# A nanobody against a PiggyBac-derived protein

The target is a PiggyBac transposable element-derived protein domain-containing protein from Bacillales, possibly just one domain of it.

Target sequence: MNTIPQSIIQSKYLMGTLNLFLKHHKLRRYCSNQYIDVVNETINVSALKRISRPWSKSEKFMLALALHLYNESNKVNLSDMDCLDDVNKRLAFEAIHLRFQ

Starting nanobody, numbered sequentially along the chain: QVQLQESGGGLVQPGGSLRLSCSASGSLDSLDIVGWYRQALGKQRELVANIIGDGLTKYIDSVKGRFTISRDNAKNMVYLQMNSLKPEDTAVYFCNAGRFRLPWDSGKYDYWGQGTQVTVSS

In silico complex, binder last:
């Protein structure tokens, strides 16, 4: 009787991306309805790419990963994970896992 | 562990308003999604509204514009403001909180309150 579907985010494409936006120190600033529409499952990619222009290499990678997991046309180079500290490396693996589990 | 307790339900006339509250024992900060579900007699439990993080909200179409979900992490509270209530809103309302499931985490992912009855009747 108390079995409730975890249906809030039904698309596996968005689960890993949202985890990054919830938990990454820079991305969390953009975890809002202005950039993410969880009803229509869309992300304002062009706005986020424009905002991220002055970001660090690590921060740009984490955004690129979030967008890649959401939309496969946004490519990432996995060797760029070498620039991540331990916290962000863990977040990256968590997001990938949530997407492909 | 998080324990959730709802309050604020009751009997109200059509067009009226109620504010549901959900208090949490334990930190809501560690949970990814909080929200409200409802179950009418003889029906399946259905989503009403969720809030993801601090401000990503989702509402079912039938309550959009009438209901507002909010959270106050400092007080460990989740709220549902229900305006322009209709008889079809009659149900037991449940507070829910949860986290995205990761296979190496052994903790509980999904927490529910006991429910509070909302009855909209003339």

All structures and outcomes here are computed, not measured.

## Contacts across the three CDRs

What does p.Ile33Leu + p.Leu56Ile do? In CDR1, Ile33 touches target Ile8. In CDR2, Leu56 rests against a target loop at Cys31, Ser32, Asn33, Ile36 and Val38.

Result: Predicted affinity is essentially unchanged, so the starting sequence remains the working design. Leu33 meets target Ile9, Ile56 keeps the loop contacts except Asn33, and framework Tyr37 gains a hydrogen bond to the target's Gln6 backbone. Both sites seem to tolerate a similar hydrophobe.

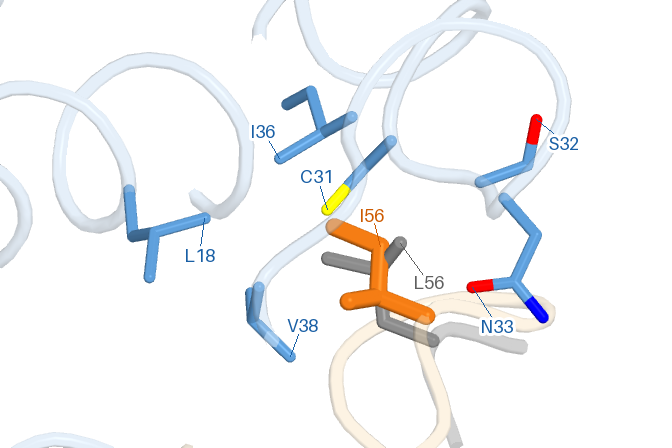
The p.Leu56Ile change near target Cys31, Ile36 and Val38, with the old side chain gray, the new one orange and target residues blue. Throughout, dashed lines are the polar contacts of just the one model drawn; the text goes by what most predictions agree on, which may be fewer bonds.

How does p.Ser30Glu + p.Pro103Ser fare? Ser30 in CDR1 has no consistent target contact, while Pro103 in CDR3 leans on target His97.

Result: Predicted affinity is lower. Glu30 finds no steady partner. Ser103 hydrogen-bonds to target His97 and Gln101, but binder Trp104 loses target Glu94. Proline's rigidity may be worth more than the added bonds.

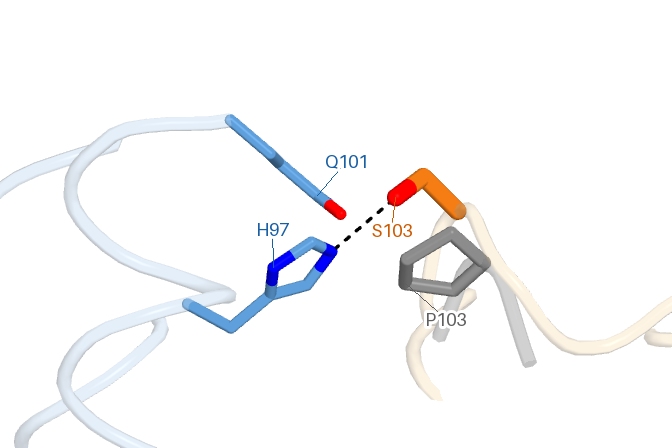
The p.Pro103Ser change beside target His97 and Gln101.

What about p.Lys58Ile + p.Gly98Arg? Lys58 in CDR2 hydrogen-bonds to the target's Ile8 backbone and touches its Val39. Gly98 in CDR3 has no lasting contact.

Result: Predicted affinity is higher, and this becomes the working design. Ile58 meets target Val38, and Arg98 grazes target Ser7. Binder Phe100 and Leu102 also gain target Met15 and His97, respectively. A hydrophobe may suit the valines better than lysine does, though either change could be responsible.

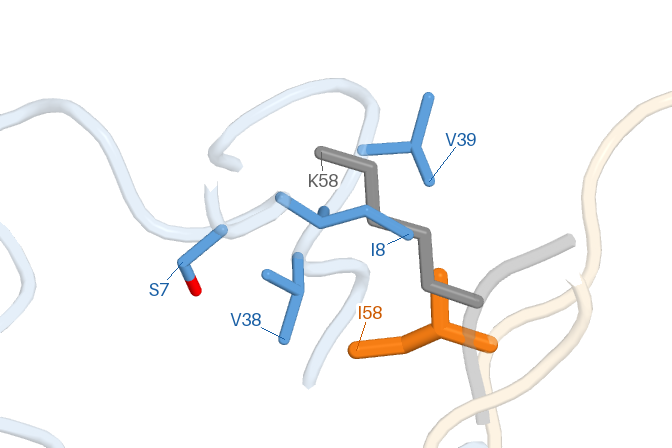
The p.Lys58Ile change among target Ile8, Val38 and Val39.

## The hydrophobic residues of CDR2 and CDR3

What happens with p.Gly55Thr + p.Leu56Thr? Gly55 skims target Cys31 through Asn33, next to Leu56's contact with that loop.

Result: Predicted affinity is much lower, and the variant cannot be placed reliably on the target. The shorter, polar Thr56 probably covers target Ile36 and Val38 poorly.

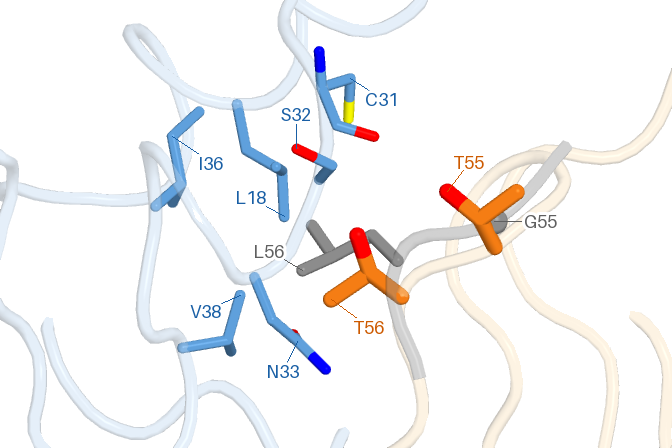
The p.Gly55Thr + p.Leu56Thr changes near target Cys31, Ser32 and Val38.

How does CDR3 respond to p.Arg101Lys + p.Leu102His? Arg101 brushes target Leu98 and Gln101, while Leu102 lies against a target helix at Glu94, His97 and Leu98.

Result: The variant has far lower predicted affinity. Lys101 only brushes target Leu98, and His102 loses target His97. A flat, polar ring may fit this helix less well than leucine.

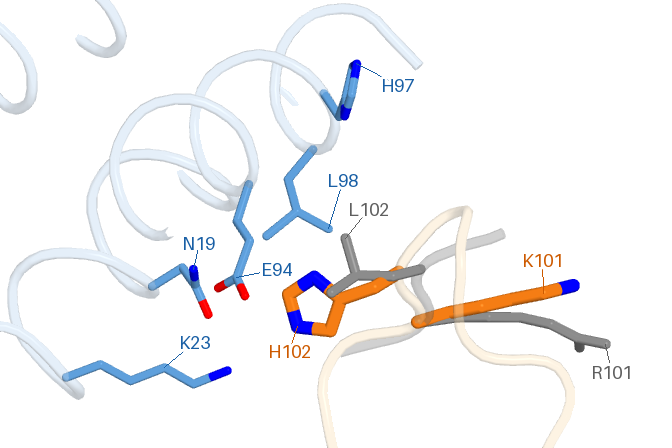
The p.Arg101Lys + p.Leu102His changes beside target Glu94, His97 and Leu98.

What follows from p.Leu56Phe + p.Arg98Gln? Leu56 covers the target loop, and Arg98 only just reaches target Ser7.

Result: Predicted affinity falls sharply. Phe56 gains target Leu18 but loses Asn33, and Gln98 has no steady contact. Binder Thr57 loses its hydrogen bonds to target Asn33, and binder Asp32 leaves target Leu22, suggesting that the larger ring displaces its neighbours.

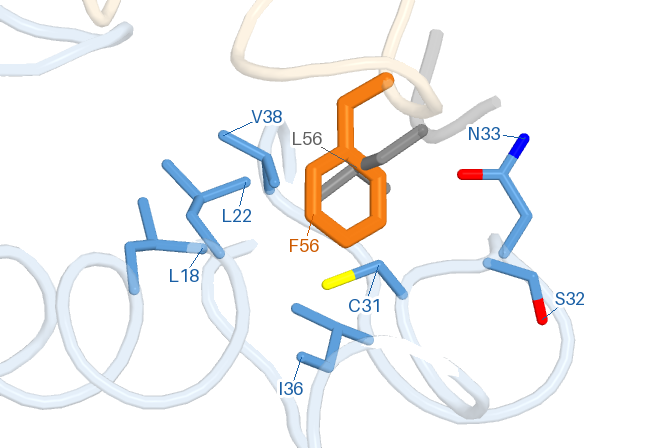
The p.Leu56Phe change among target Leu18, Asn33 and Val38.

And p.Phe100Tyr + p.Leu102Gly? Phe100 in CDR3 sits against target Met15, Leu18, Asn19 and Leu98, sharing that last partner with Leu102.

Result: Predicted affinity is far lower, with no dependable binding geometry. Tyrosine brings a hydroxyl to a mostly nonpolar patch and glycine removes a hydrophobic side chain; either could be costly.

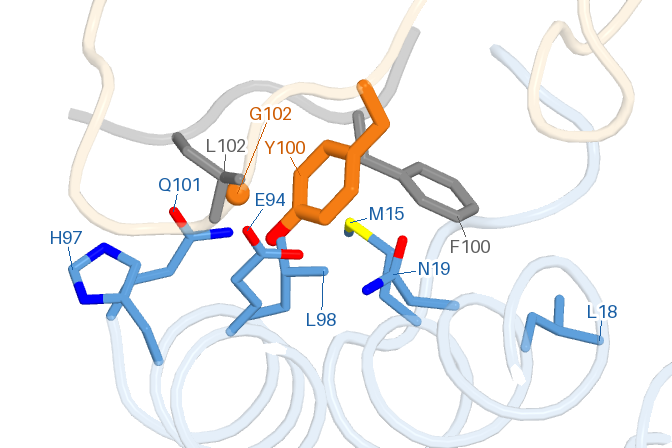
The p.Phe100Tyr + p.Leu102Gly changes, overlaid on the working design's pose near target Met15, Leu18 and Leu98.

## The CDR2 turn and the CDR3 contact patch

What does p.Gly53Glu + p.Asp54Asn do in CDR2? Gly53 lightly touches target Leu22, and Asp54 lightly touches target Arg28.

Result: Predicted affinity drops steeply, and the complex has no convincing arrangement. Glutamate may crowd target Leu22, while asparagine gives up a negative charge near the target's arginine.

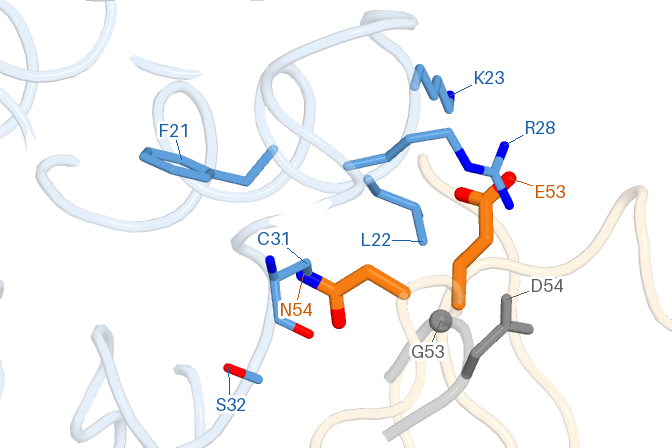
The p.Gly53Glu + p.Asp54Asn changes, overlaid on the working design's pose near target Leu22 and Arg28.

How about p.Gly53Ser + p.Leu56Tyr? Gly53 lies close to target Leu22, and Leu56 spans target Cys31, Ile36 and Val38.

Result: Much lower predicted affinity accompanies an unresolved placement. The turn may need glycine's flexibility, or tyrosine may be too bulky for the loop contact.

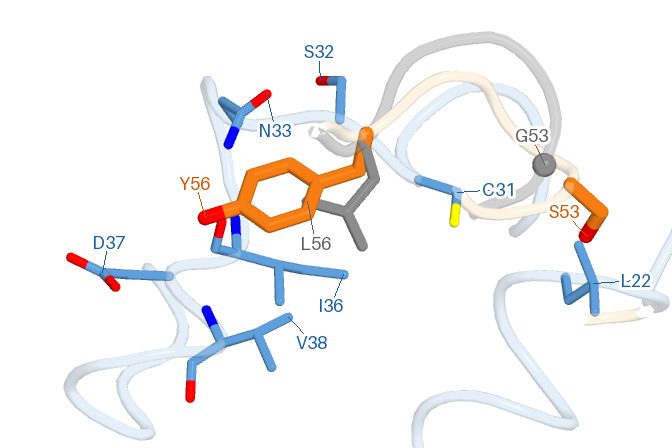
The p.Gly53Ser + p.Leu56Tyr changes, overlaid on the working design's pose near target Leu22, Cys31 and Val38.

What comes of p.Phe100Ala + p.Leu102His? Phe100 bridges target Leu18 and Leu98, with Leu102 alongside at target Glu94 and His97.

Result: Predicted affinity is greatly reduced, and no trustworthy pose emerges. Alanine likely leaves the hydrophobic patch uncovered, although histidine is already suspect at 102.

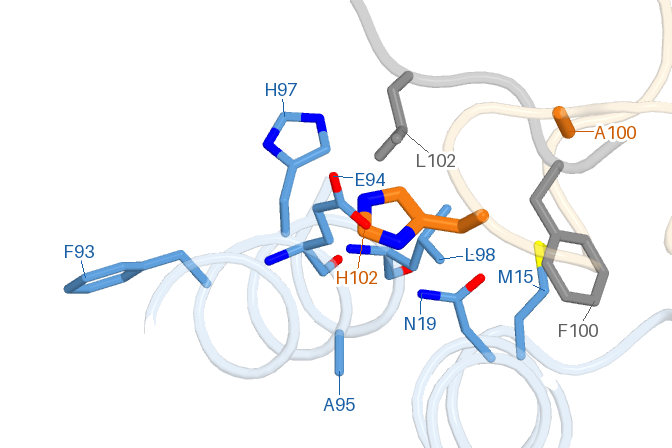
The p.Phe100Ala + p.Leu102His changes, overlaid on the working design's pose near target Met15, Glu94 and Leu98.

What if p.Leu56Phe + p.Pro103Ser are combined? Leu56 contacts the target loop around Asn33, and Pro103 contacts target His97.

Result: The pair gives much lower predicted affinity. Phe56 keeps leucine's partners, and Ser103 bonds to target His97 and Gln101. Yet binder Thr57 again loses its bonds to target Asn33, which points to the ring as the disturbance.

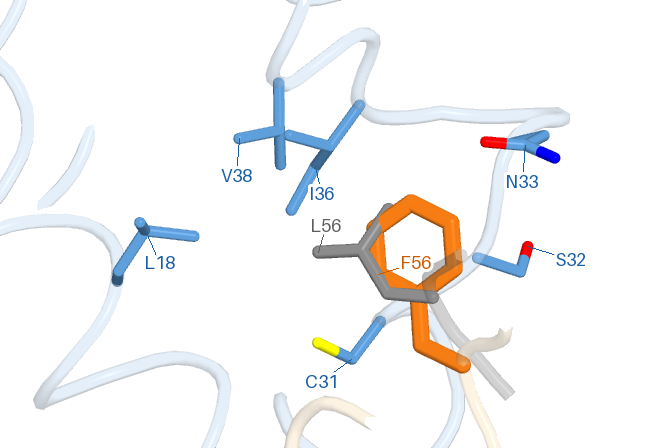
The p.Leu56Phe change beside target Cys31, Asn33 and Ile36.

## Around target Ser32 and Asn33

What is the effect of p.Asn50Lys + p.Thr57Val in CDR2? Asn50 has no steady contact in the working design. Thr57 hydrogen-bonds to target Asn33 through both backbone and side chain.

Result: Predicted affinity is substantially lower. Lys50 bonds to target Ser7, but Val57 keeps only the backbone bond, and binder Leu102 loses target His97. The missing hydroxyl may matter, as may the added charge.

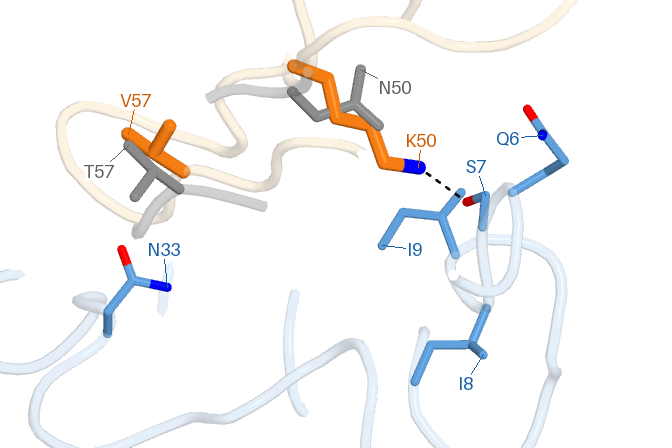
The p.Asn50Lys + p.Thr57Val changes near target Ser7 and Asn33.

How does p.Leu56Phe + p.Asp110Asn turn out? Leu56 sits on the target loop, while Asp110 in CDR3 grazes target Ile4.

Result: Predicted affinity plunges, and the placement is uncertain. With three different partner changes, Phe56 has now fared badly each time, making it the likelier cause.

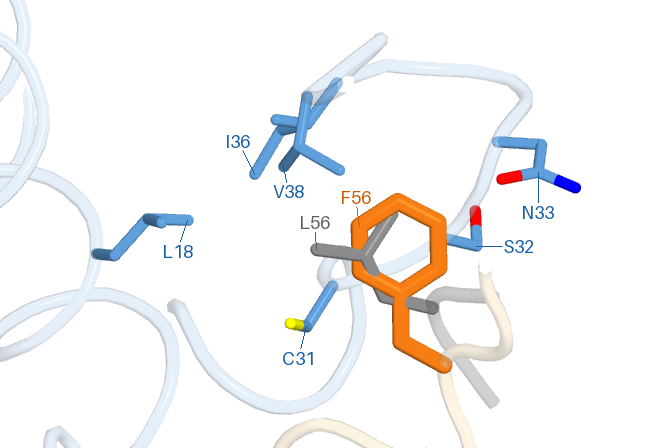
The p.Leu56Phe change near target Ser32, Ile36 and Val38.

What about p.Leu56Ala + p.Arg101Ser? Leu56 reaches target Ile36 and Val38, and Arg101 has glancing contacts with target Leu98 and Gln101.

Result: Far lower affinity is predicted, without a reliable pose. Alanine is probably too short to fill leucine's place, though losing the arginine could contribute.

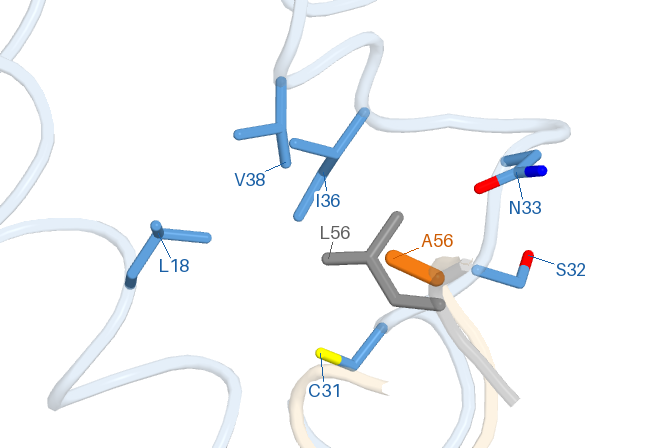
The p.Leu56Ala change facing target Cys31, Ile36 and Val38.

What happens with p.Thr57Ser + p.Leu102His? Thr57 bonds to target Asn33, and Leu102 lines target Glu94, His97 and Leu98.

Result: Predicted affinity is again much lower. Ser57 preserves the hydrogen bonds, although binder Leu56 loses target Asn33. His102 once more loses target His97, so it is the more plausible cause.

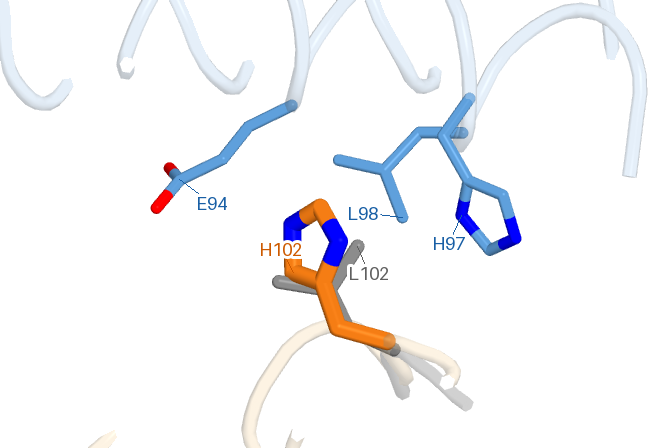
The p.Leu102His change against target Glu94, His97 and Leu98.

What does p.Val34Leu + p.Gly55Val do? Val34 in CDR1 has no consistent target contact, and Gly55 skims target Cys31, Ser32 and Asn33.

Result: Predicted affinity is higher, and both changes join the working design. Val55 rests against target Ser32, plausibly extending the surface that Leu56 covers. Leu34 makes no steady contact but could help indirectly. Since valine fits, the similar-sized Thr55 probably was not too bulky earlier.

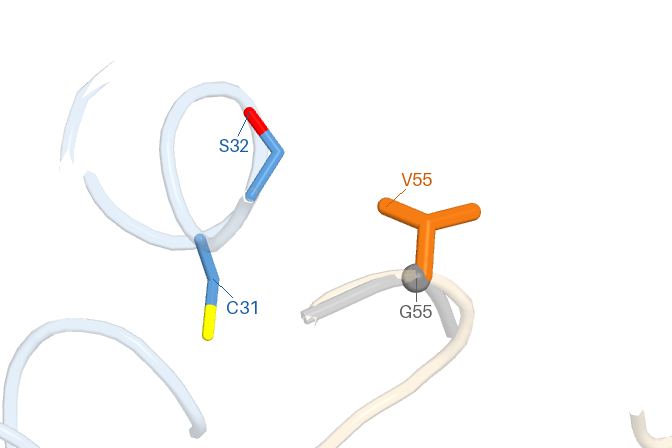
The p.Gly55Val change beside target Cys31 and Ser32.

## The whole interface

The best design carries p.Val34Leu + p.Gly55Val + p.Lys58Ile + p.Gly98Arg. Its predicted affinity is much higher than the starting nanobody's, and its modelled interface is moderately confident.

Final sequence: QVQLQESGGGLVQPGGSLRLSCSASGSLDSLDILGWYRQALGKQRELVANIIGDVLTIYIDSVKGRFTISRDNAKNMVYLQMNSLKPEDTAVYFCNARRFRLPWDSGKYDYWGQGTQVTVSS

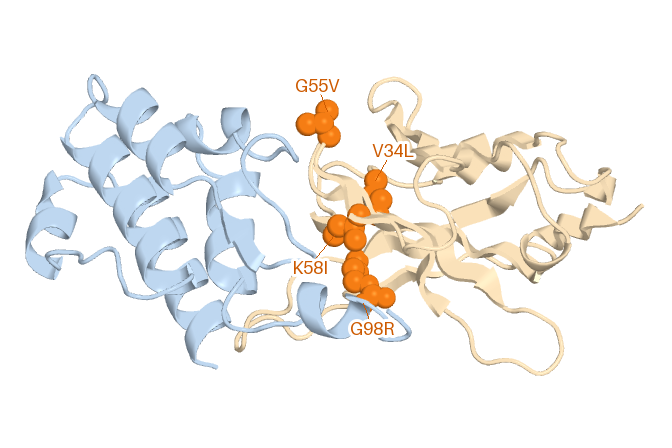
The final complex, with the target pale blue, the binder pale orange and changed side chains as orange spheres.

Because changes came in pairs, preferences at single positions are inferences. Against the target loop, the predictions favor a medium aliphatic residue at binder position 56, either leucine or isoleucine. They also favor Val55 beside target Ser32, Ile58 beside target Val38, and Thr57 bonding to target Asn33.

Against the target helices, they favor keeping binder Phe100 on Leu18, Leu22 and Leu98, with binder Leu102, Pro103 and Trp104 covering the stretch from Glu94 to Leu98. Binder Asp32 supplies a salt bridge to target Lys23, though it was never varied.

In the binder, the predictions argue against aromatic or small residues at 56, histidine or glycine at 102, and replacing Gly53, Phe100 or Pro103. Overall, they favor well-fitted hydrophobic side chains over extra hydrogen bonds that come at the expense of existing contacts.